Interviewer: The target is a bacterial DUF3883 domain-containing protein, with the sequence MSKRPEITKMLSLSIRRHINQRNDPRIYWAAEVTFDYGTSNAIRVDFMRFKPVNNTISGIEKGDFYCYEVKSSVEDFHSKNGHNFIGDFNYYVMTENVYRQVKNEIPYKVGVYVPGQKNCRGDWYELRSVKKAARKDRKRSVSEMLLMMFRSAAREIV

The starting minibinder is SKKEEEIEAKLDEMYEIADLIRDGKATKKDLKRQVKLAEEVNEEDPAAFLKFLHRTFVKFVRAKN

Folding the sequences together gives this model.
């Protein structure tokens, strides 16, 4: 992967597989989840995963959101987009080379995944954690987070 | 109450559209309607929206307790 579009595609495939690599039926996820749509404050999350405590209403209300932002280059990392980190746990997904260059600029609570072992059947890598995320107090309600994930998922069906 | 009846009618329509999606028969118009209904129910009664998600996404969120 030597070009930025190809790197972005590889990282995106890798995080998509990472989110639900075991096909766990309890994992709910969506891509390109937008908040405050149609306003000047609109934000987009590249990938969002939801993990309920259990399969009850109370367990869903207490669940955790995991947000992932793909950064394909140092220039991409330094852009204004993709730093909003609205989940309970938040991560960058980038190459190890980009990580080494920006490592001292990563916010304390934000984790990092980088490609590790290449999958033998595809153009994606198993991701490895090189920095742990710390829990952040999420400001948006569970219902808003899930509604916006649902809206993104409905868009993909069409 | 009248508000409760309106929410129940919206939920009933949402379940009908969910069946169309499951069966591969939902149109683009059905999906746009579903999103609008979800927004309306969530605004008025977030717990009702979470209940709908729980029931229709069970294959993705069913816990093994």
């Amino acid at each position: 992967m030597s070009k930025r579009p190809e790197i972005t595609k590889m990282l995106s495939l890798s995080i998509r597989r990472h989110i639900n690599q075991r096909n766990d039926p309890r994992i709910y996820w969506a891509a390109e989840v937008t908040f405050d749509y149609g306003t000047s404050n609109a934000i987009r999350v590249d990938f969002m995963r939801f993990k309920p405590v259990n399969n009850t209403i109370s367990g869903i209300e207490k669940g955790d959101f995991y947000c992932y932002e793909v950064k394909s280059s140092v220039e991409d990392f330094h852009s204004k987009n993709g730093h909003n980190f609205i989940g309970d746990f938040n991560y960058y997904v980038m190459t190890e080379n980009v990580y080494r260059q920006v490592k001292n600029e990563i916010p304390y609570k934000v984790g990092v995944y980088v490609p590790g072992q290449k999958n033998c059947r595809g153009d994606w890598y198993e991701l490895r954690s090189v920095k742990k995320a710390a829990r952040k107090d999420r400001k948006r309600s569970v219902s808003e987070m899930l509604l916006m994930m649902f809206r993104s998922a409905a868009r993909e069906i069409v | 109450s009248k508000k409760e009846e309106e929410i129940e009618a919206k939920l009933d329509e949402m379940y009908e559209i969910a069946d169309l999606i499951r069966d591969g028969k939902a149109t683009k118009k059905d999906l746009k309607r579903q999103v609008k209904l979800a927004e309306e129910v969530n605004e008025e009664d977030p717990a009702a929206f979470l209940k709908f998600l729980h029931r229709t996404f069970v294959k993705f969120v069913r816990a093994k307790n």

Designer: All the structures here, and all the verdicts on whether binding strengthens, weakens or holds, are computed rather than measured.

Interviewer: Which direction does predicted binding move with Q34K in the binder?

Designer: Downward, so Gln34 stays. It sits on the binder's second helix, against the target's Phe150, and with lysine the complex has no reliable predicted arrangement. A charged tip may be unwelcome beside this hydrophobic patch.

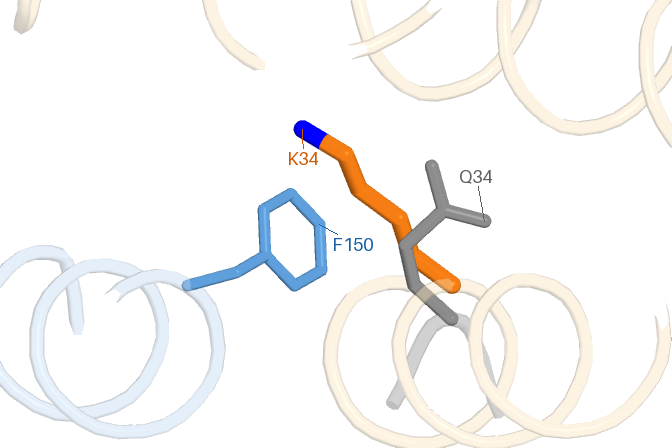
Q34K beside the target's Phe150, with the old side chain in gray, the new one in orange and target residues in blue. Each close-up shows one of several predicted models, with close polar atoms joined by dashes; the text goes by what most predictions agree on, which may be fewer bonds.

Interviewer: Would you expect V58G to destabilise the complex?

Designer: No, it is likely stabilised, and this variant becomes the parent sequence. Val58, on the third helix, only grazes the target's Asn55, and glycine only grazes its Pro25. Losing the side chain might let the helix settle closer, but these contacts don't explain the gain.

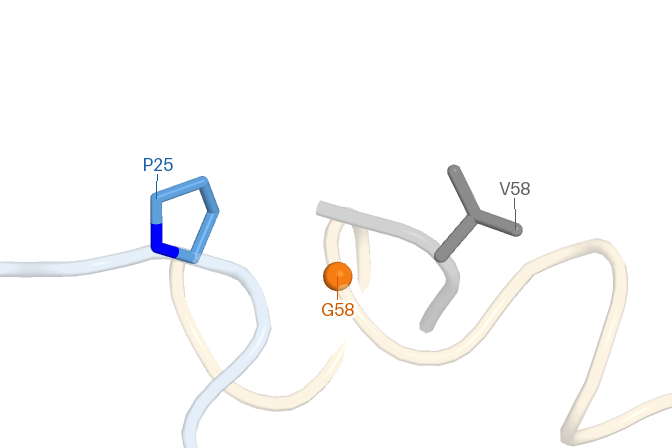
V58G near the target's Pro25, with the old binder laid onto the new pose.

Interviewer: Describe the change in predicted affinity from N65Q.

Designer: It holds steady, and the parent sequence stands. Asn65, at the binder's tail end, brushes the target's Asn23, while glutamine finds no lasting partner. There seems to be little to lose here.

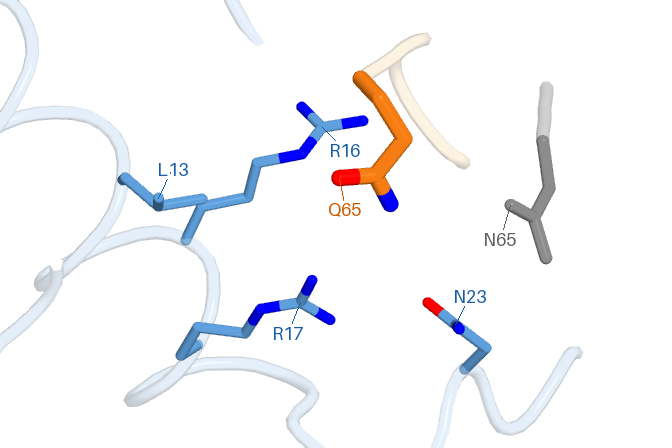
N65Q with the target's Leu13, Arg16, Arg17 and Asn23, the old binder laid onto the new pose.

Interviewer: Which way does binding go with Q34I+F60I+K64R?

Designer: Upward in the prediction, and all three enter the parent sequence. Ile34 keeps the contact with the target's Phe150, now through a wholly nonpolar side chain. On the third helix, Ile60 touches the target's Ala153 and Ile157 as well as the Phe150 that Phe60 met. Lys64 lay against the target's Glu156; arginine forms a salt bridge with it and also reaches Trp29 and Ile157.

Elsewhere, the binder's Leu53 gains the target's Tyr28, while its Val61 stops packing against Trp29. Broader hydrophobic coverage and the charge pair could both help, but this variant can't divide the credit.

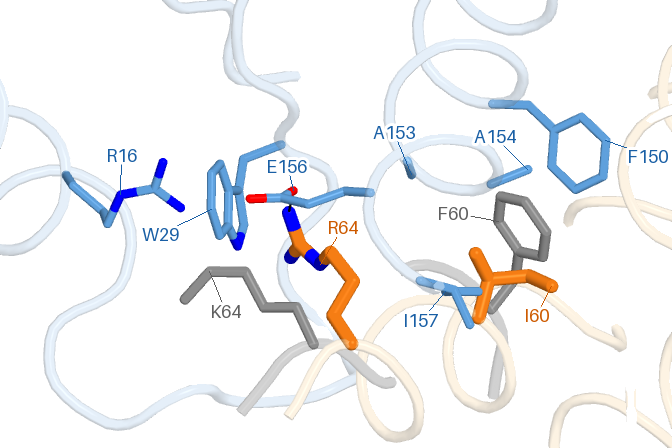
K64R and F60I among target residues including Trp29, Phe150, Ala153, Glu156 and Ile157.

Interviewer: Would you expect E39D to destabilise the complex?

Designer: Yes, it likely does, so Glu39 stays on the second helix. Glutamate rests against the target's Leu147, and the shorter aspartate trades that for a salt bridge with its Arg151. The bridge perhaps can't repay the lost packing, and aspartate is also less suited to a helix.

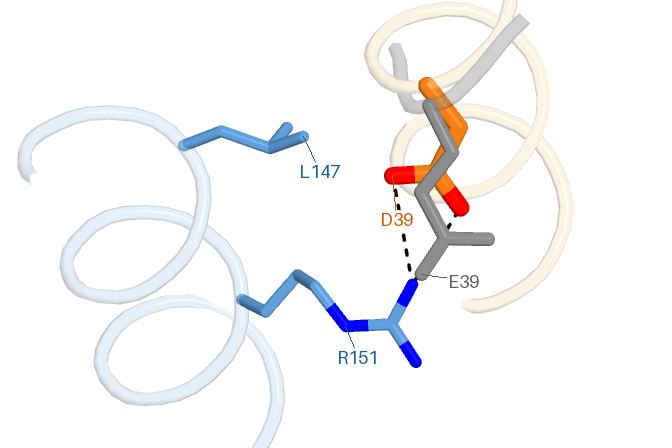
E39D with the target's Leu147 and Arg151.

Interviewer: What happens to predicted affinity with L53R?

Designer: It falls steeply, and leucine is kept. From the third helix, Leu53 nestles among the target's Tyr28, Leu146 and Phe150. With arginine, no convincing complex emerges, probably because a long, charged side chain would be buried in a greasy pocket.

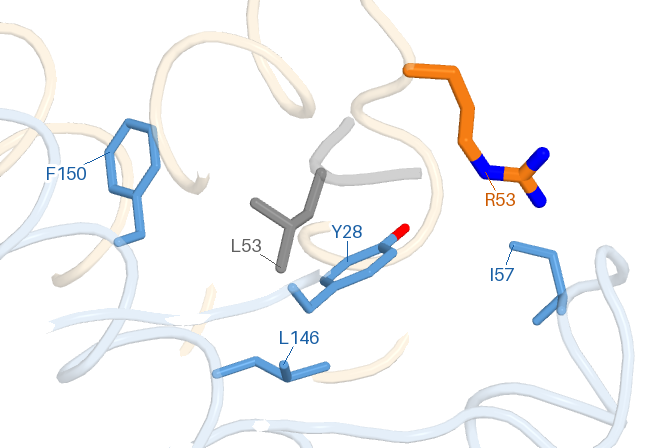
L53R with the target's Tyr28, Ile57, Leu146 and Phe150, the variant laid onto the earlier design's pose.

Interviewer: In which direction does L31F+E39R+L50Q move binding?

Designer: Sharply downward, by prediction, and none is kept. In the parent sequence, Leu31 on the second helix meets the target's Ile157 and Val158, Glu39 its Leu147, and Leu50 on the third helix its Ser143. The variant can't be placed with confidence. Extra bulk at 31, a positive charge near the target's Arg151 and polarity at 50 are all possible causes.

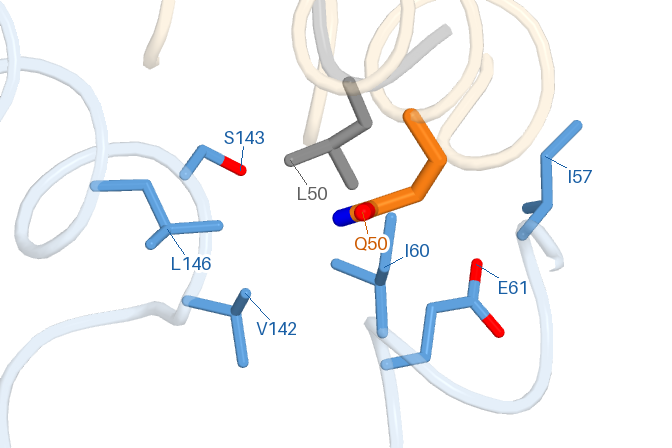
L50Q with the target's Ile57, Ile60, Glu61, Val142, Ser143 and Leu146.

Interviewer: Would you expect A38E+L50M+F57V to destabilise the complex?

Designer: Yes, likely severely, so the parent sequence is unchanged. Ala38 on the second helix faces the target's Phe150, Leu50 its Ser143, and Phe57 on the third helix its Tyr28. The variant has no dependable binding position. Glutamate may crowd Phe150, methionine may fit differently and valine may fall short of Tyr28, but the effects can't be separated.

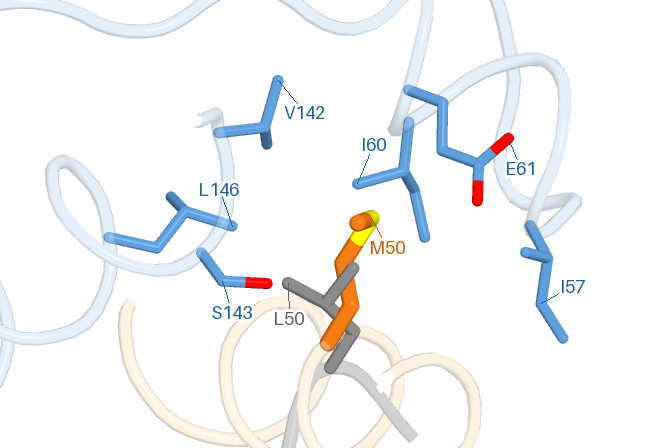
L50M with the target's Ile57, Ile60, Glu61, Val142, Ser143 and Leu146.

Interviewer: Describe the change in predicted affinity from K51I.

Designer: It is essentially unchanged, and lysine remains. Either side chain leans from the third helix onto the target's Ile57, suggesting that lysine's carbon stem already does the job. The binder's Ile21 picks up the target's Ile157 as Arg64 lets go of it.

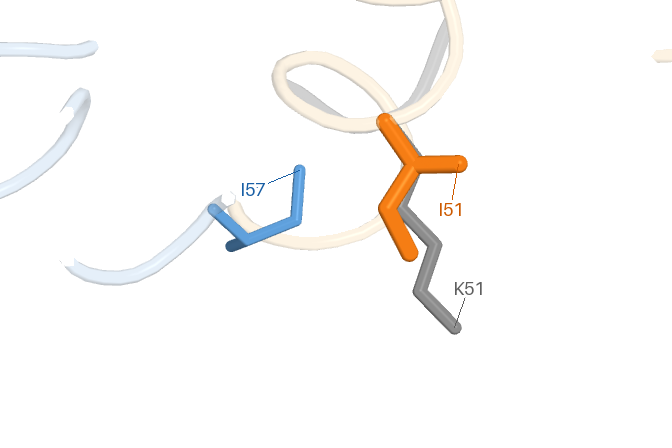
K51I beside the target's Ile57.

Interviewer: Which direction does predicted binding take with F52Y?

Designer: Downward, so Phe52 stays. Both rings reach from the third helix to the target's Phe150, so the contacts don't explain the drop. The added hydroxyl may be awkward in nonpolar surroundings.

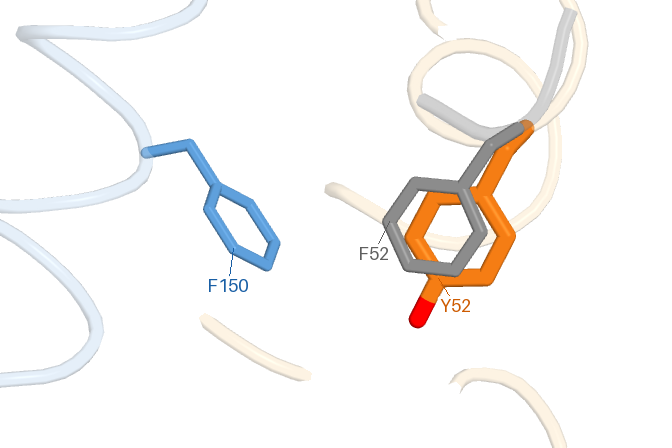
F52Y beside the target's Phe150.

Interviewer: Would you expect L50V+F57M+R64V to destabilise the complex?

Designer: No, stability likely stays the same, and the parent sequence is retained. Val50 keeps the target's Ser143 and adds its Ile60, and Met57 takes over phenylalanine's contact with Tyr28. Val64 still touches the target's Glu156 and Ile157 but loses Trp29 and the salt bridge. That bridge looks dispensable in this combination, though gains and losses could be cancelling.

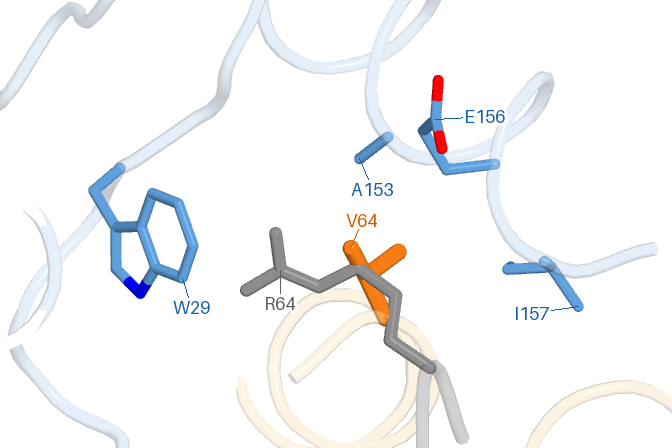
R64V with the target's Trp29, Ala153, Glu156 and Ile157.

Interviewer: How does predicted affinity respond to I34E+E39N+R64Y?

Designer: It plunges, and all three are dropped. They replace the residues meeting the target's Phe150, Leu147 and Glu156, respectively, and no trustworthy pose remains. A charge at 34 is a suspect, as with lysine earlier, but so are the shorter side chain at 39 and the bulky ring at 64.

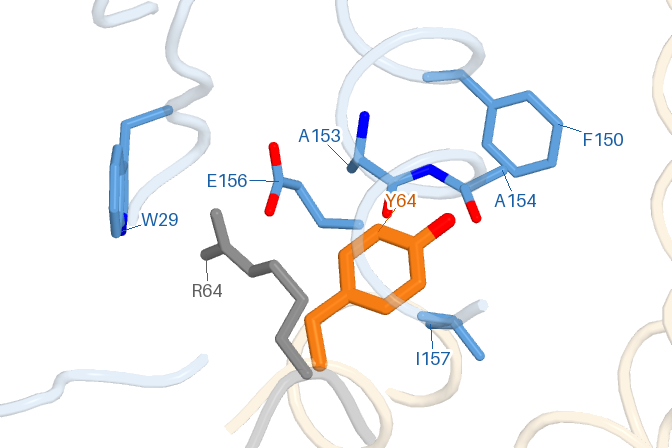
R64Y among target residues including Trp29, Ala153, Glu156 and Ile157.

Interviewer: Which way does I60Y in the binder move predicted binding?

Designer: Downward, so isoleucine stays. It fits against the target's Phe150, Ala153 and Ile157, whereas tyrosine merely skims Arg26. The binder's Leu53, Ala63 and Arg64 lose contact with the target's Tyr28, Ile157 and Glu156, respectively, although Leu50 gains its Glu61 and His54 its Thr56. The large, polar-tipped ring seems to unseat this end of the helix.

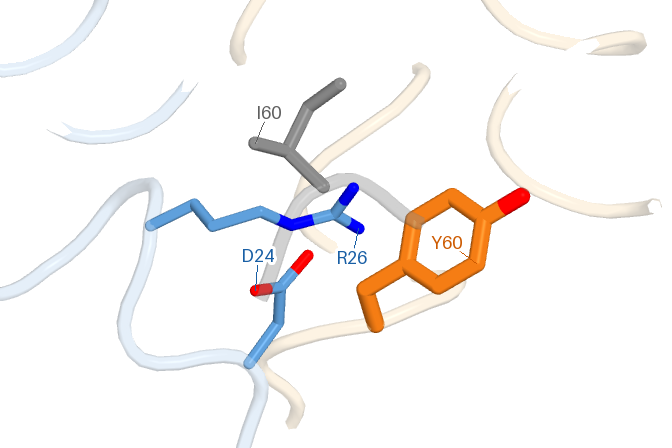
I60Y with the target's Asp24 and Arg26, the old binder laid onto the new pose.

Interviewer: Would you expect L31H to destabilise the complex?

Designer: Yes, that is likely, and Leu31 is kept. Leucine covers the target's Ile157 and Val158, and histidine only Ile157. The binder's Ala63 also loses Ile157, and Arg64 no longer packs against Trp29 or Glu156. A polar ring probably matches these aliphatic partners poorly and disturbs its neighbours.

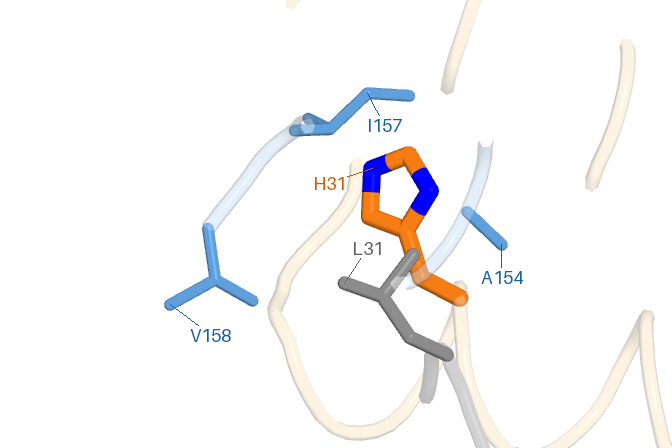
L31H with the target's Ala154, Ile157 and Val158.

Interviewer: Describe the change in predicted affinity from N65L.

Designer: It stays level, so asparagine remains. Leucine swaps the glancing touch on the target's Asn23 for packing against its Ala153. The tail may be too mobile for that to count for much.

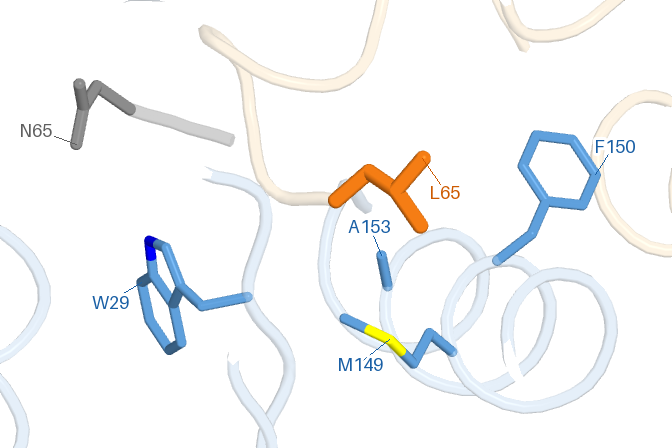
N65L with the target's Trp29, Met149, Phe150 and Ala153, the old binder laid onto the new pose.

Interviewer: Where does predicted binding go with F49Y?

Designer: Down, and Phe49 stays. It lies on the third helix against the target's Leu146 and Leu147; tyrosine keeps Leu147 but exchanges Leu146 for Ser143. The binder's Asn42, Leu50 and Leu53 also lose packing against the target's Leu147, Ser143 and Tyr28, respectively. Accommodating the hydroxyl appears to loosen the whole patch.

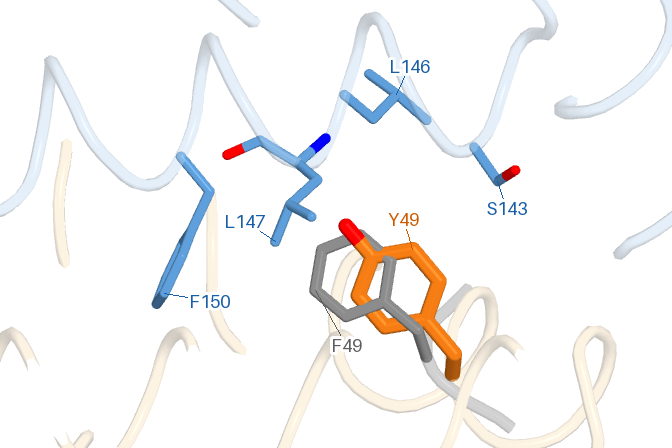
F49Y with the target's Ser143, Leu146, Leu147 and Phe150.

Interviewer: Would you expect L50A to destabilise the complex?

Designer: Yes, likely by a wide margin, so leucine is retained. Leu50 touches the target's Ser143, with its Ile60 and Leu146 nearby, and with alanine the binder's placement becomes uncertain. Since valine is tolerated in combination, the site may need more nonpolar bulk than a methyl group.

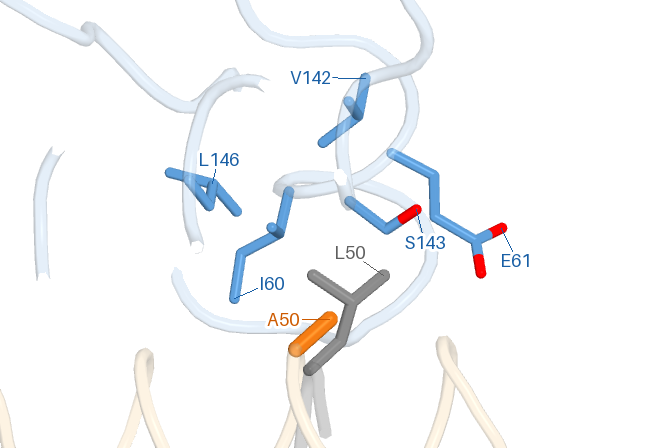
L50A with the target's Ile60, Glu61, Val142, Ser143 and Leu146.

Interviewer: What is the change in predicted affinity with I34Q?

Designer: It falls, so Ile34 stays. Both residues touch the target's Phe150, but with glutamine the binder's Arg64 loses the target's Ile157. This reverses just one part of Q34I+F60I+K64R, showing that isoleucine contributes in this background, presumably as a better nonpolar partner for the ring.

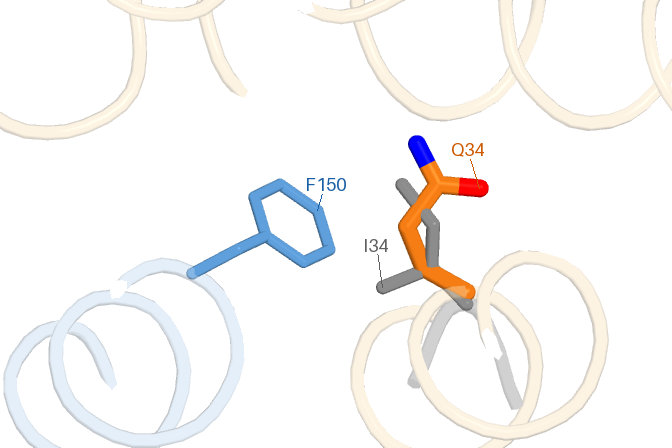
I34Q beside the target's Phe150.

Interviewer: Which direction does predicted binding move with V61N?

Designer: Strongly upward, and this becomes the parent sequence. Val61, on the third helix, only brushes the target's Asp24, Pro25, Ile27 and Trp29. Asparagine hydrogen-bonds to the backbone of Pro25 and Ile27 and rests against Pro25, while Ile21 on the binder's first helix gains the target's Ile157. The amide probably satisfies exposed backbone groups in the target's loop, which valine cannot do.

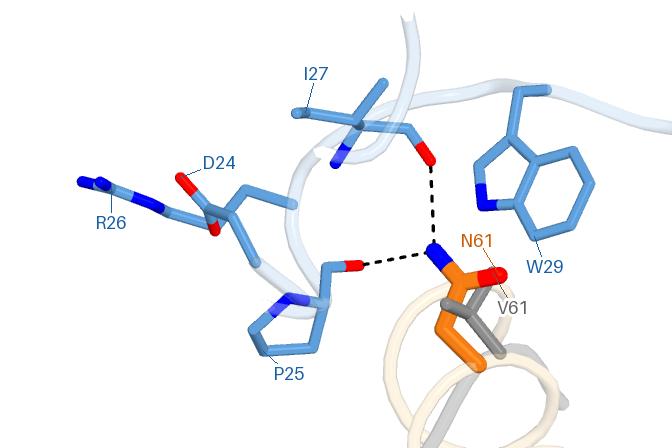
V61N with the target's Asp24, Pro25, Arg26, Ile27 and Trp29.

Interviewer: Which design comes out best overall?

Designer: That one, carrying Q34I+V58G+F60I+V61N+K64R. Its predicted binding is far better than the starting design's, and its interface is modelled with confidence. The sequence is SKKEEEIEAKLDEMYEIADLIRDGKATKKDLKRIVKLAEEVNEEDPAAFLKFLHRTFGKINRARN

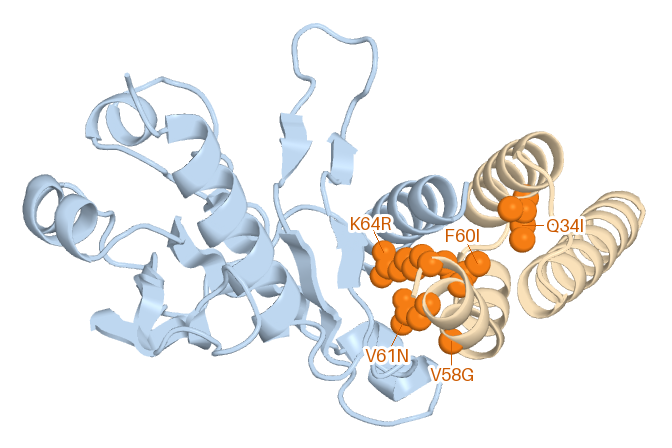
The whole final complex, with the target in pale blue, the binder in pale orange and side chains that differ from the start as orange spheres.

Interviewer: What does this target want from a binder?

Designer: The predictions favor close nonpolar packing on the target's helix from Ser143 to Ile157, centred on Phe150, and on its nearby Tyr28. On the binder, that means aliphatic side chains at Leu31, Ile34, Leu50, Leu53 and Ile60, with phenylalanine at 49 and 52. Ala38 and Phe57 also lie in this interface, but neither is tested alone.

At the edge, they favor Asn61 for hydrogen bonds to the target's loop backbone, glycine over valine at 58, and glutamate over aspartate at 39. Arg64 pairs with the target's Glu156, though that bridge may be optional. Positions 51 and 65 tolerate the substitutions tried.

They disfavor charge at 34 or 53, histidine at 31, tyrosine at 49, 52 or 60, and shrinking 50 to alanine. Polar groups appear to serve best at the rim, where the target offers them a partner.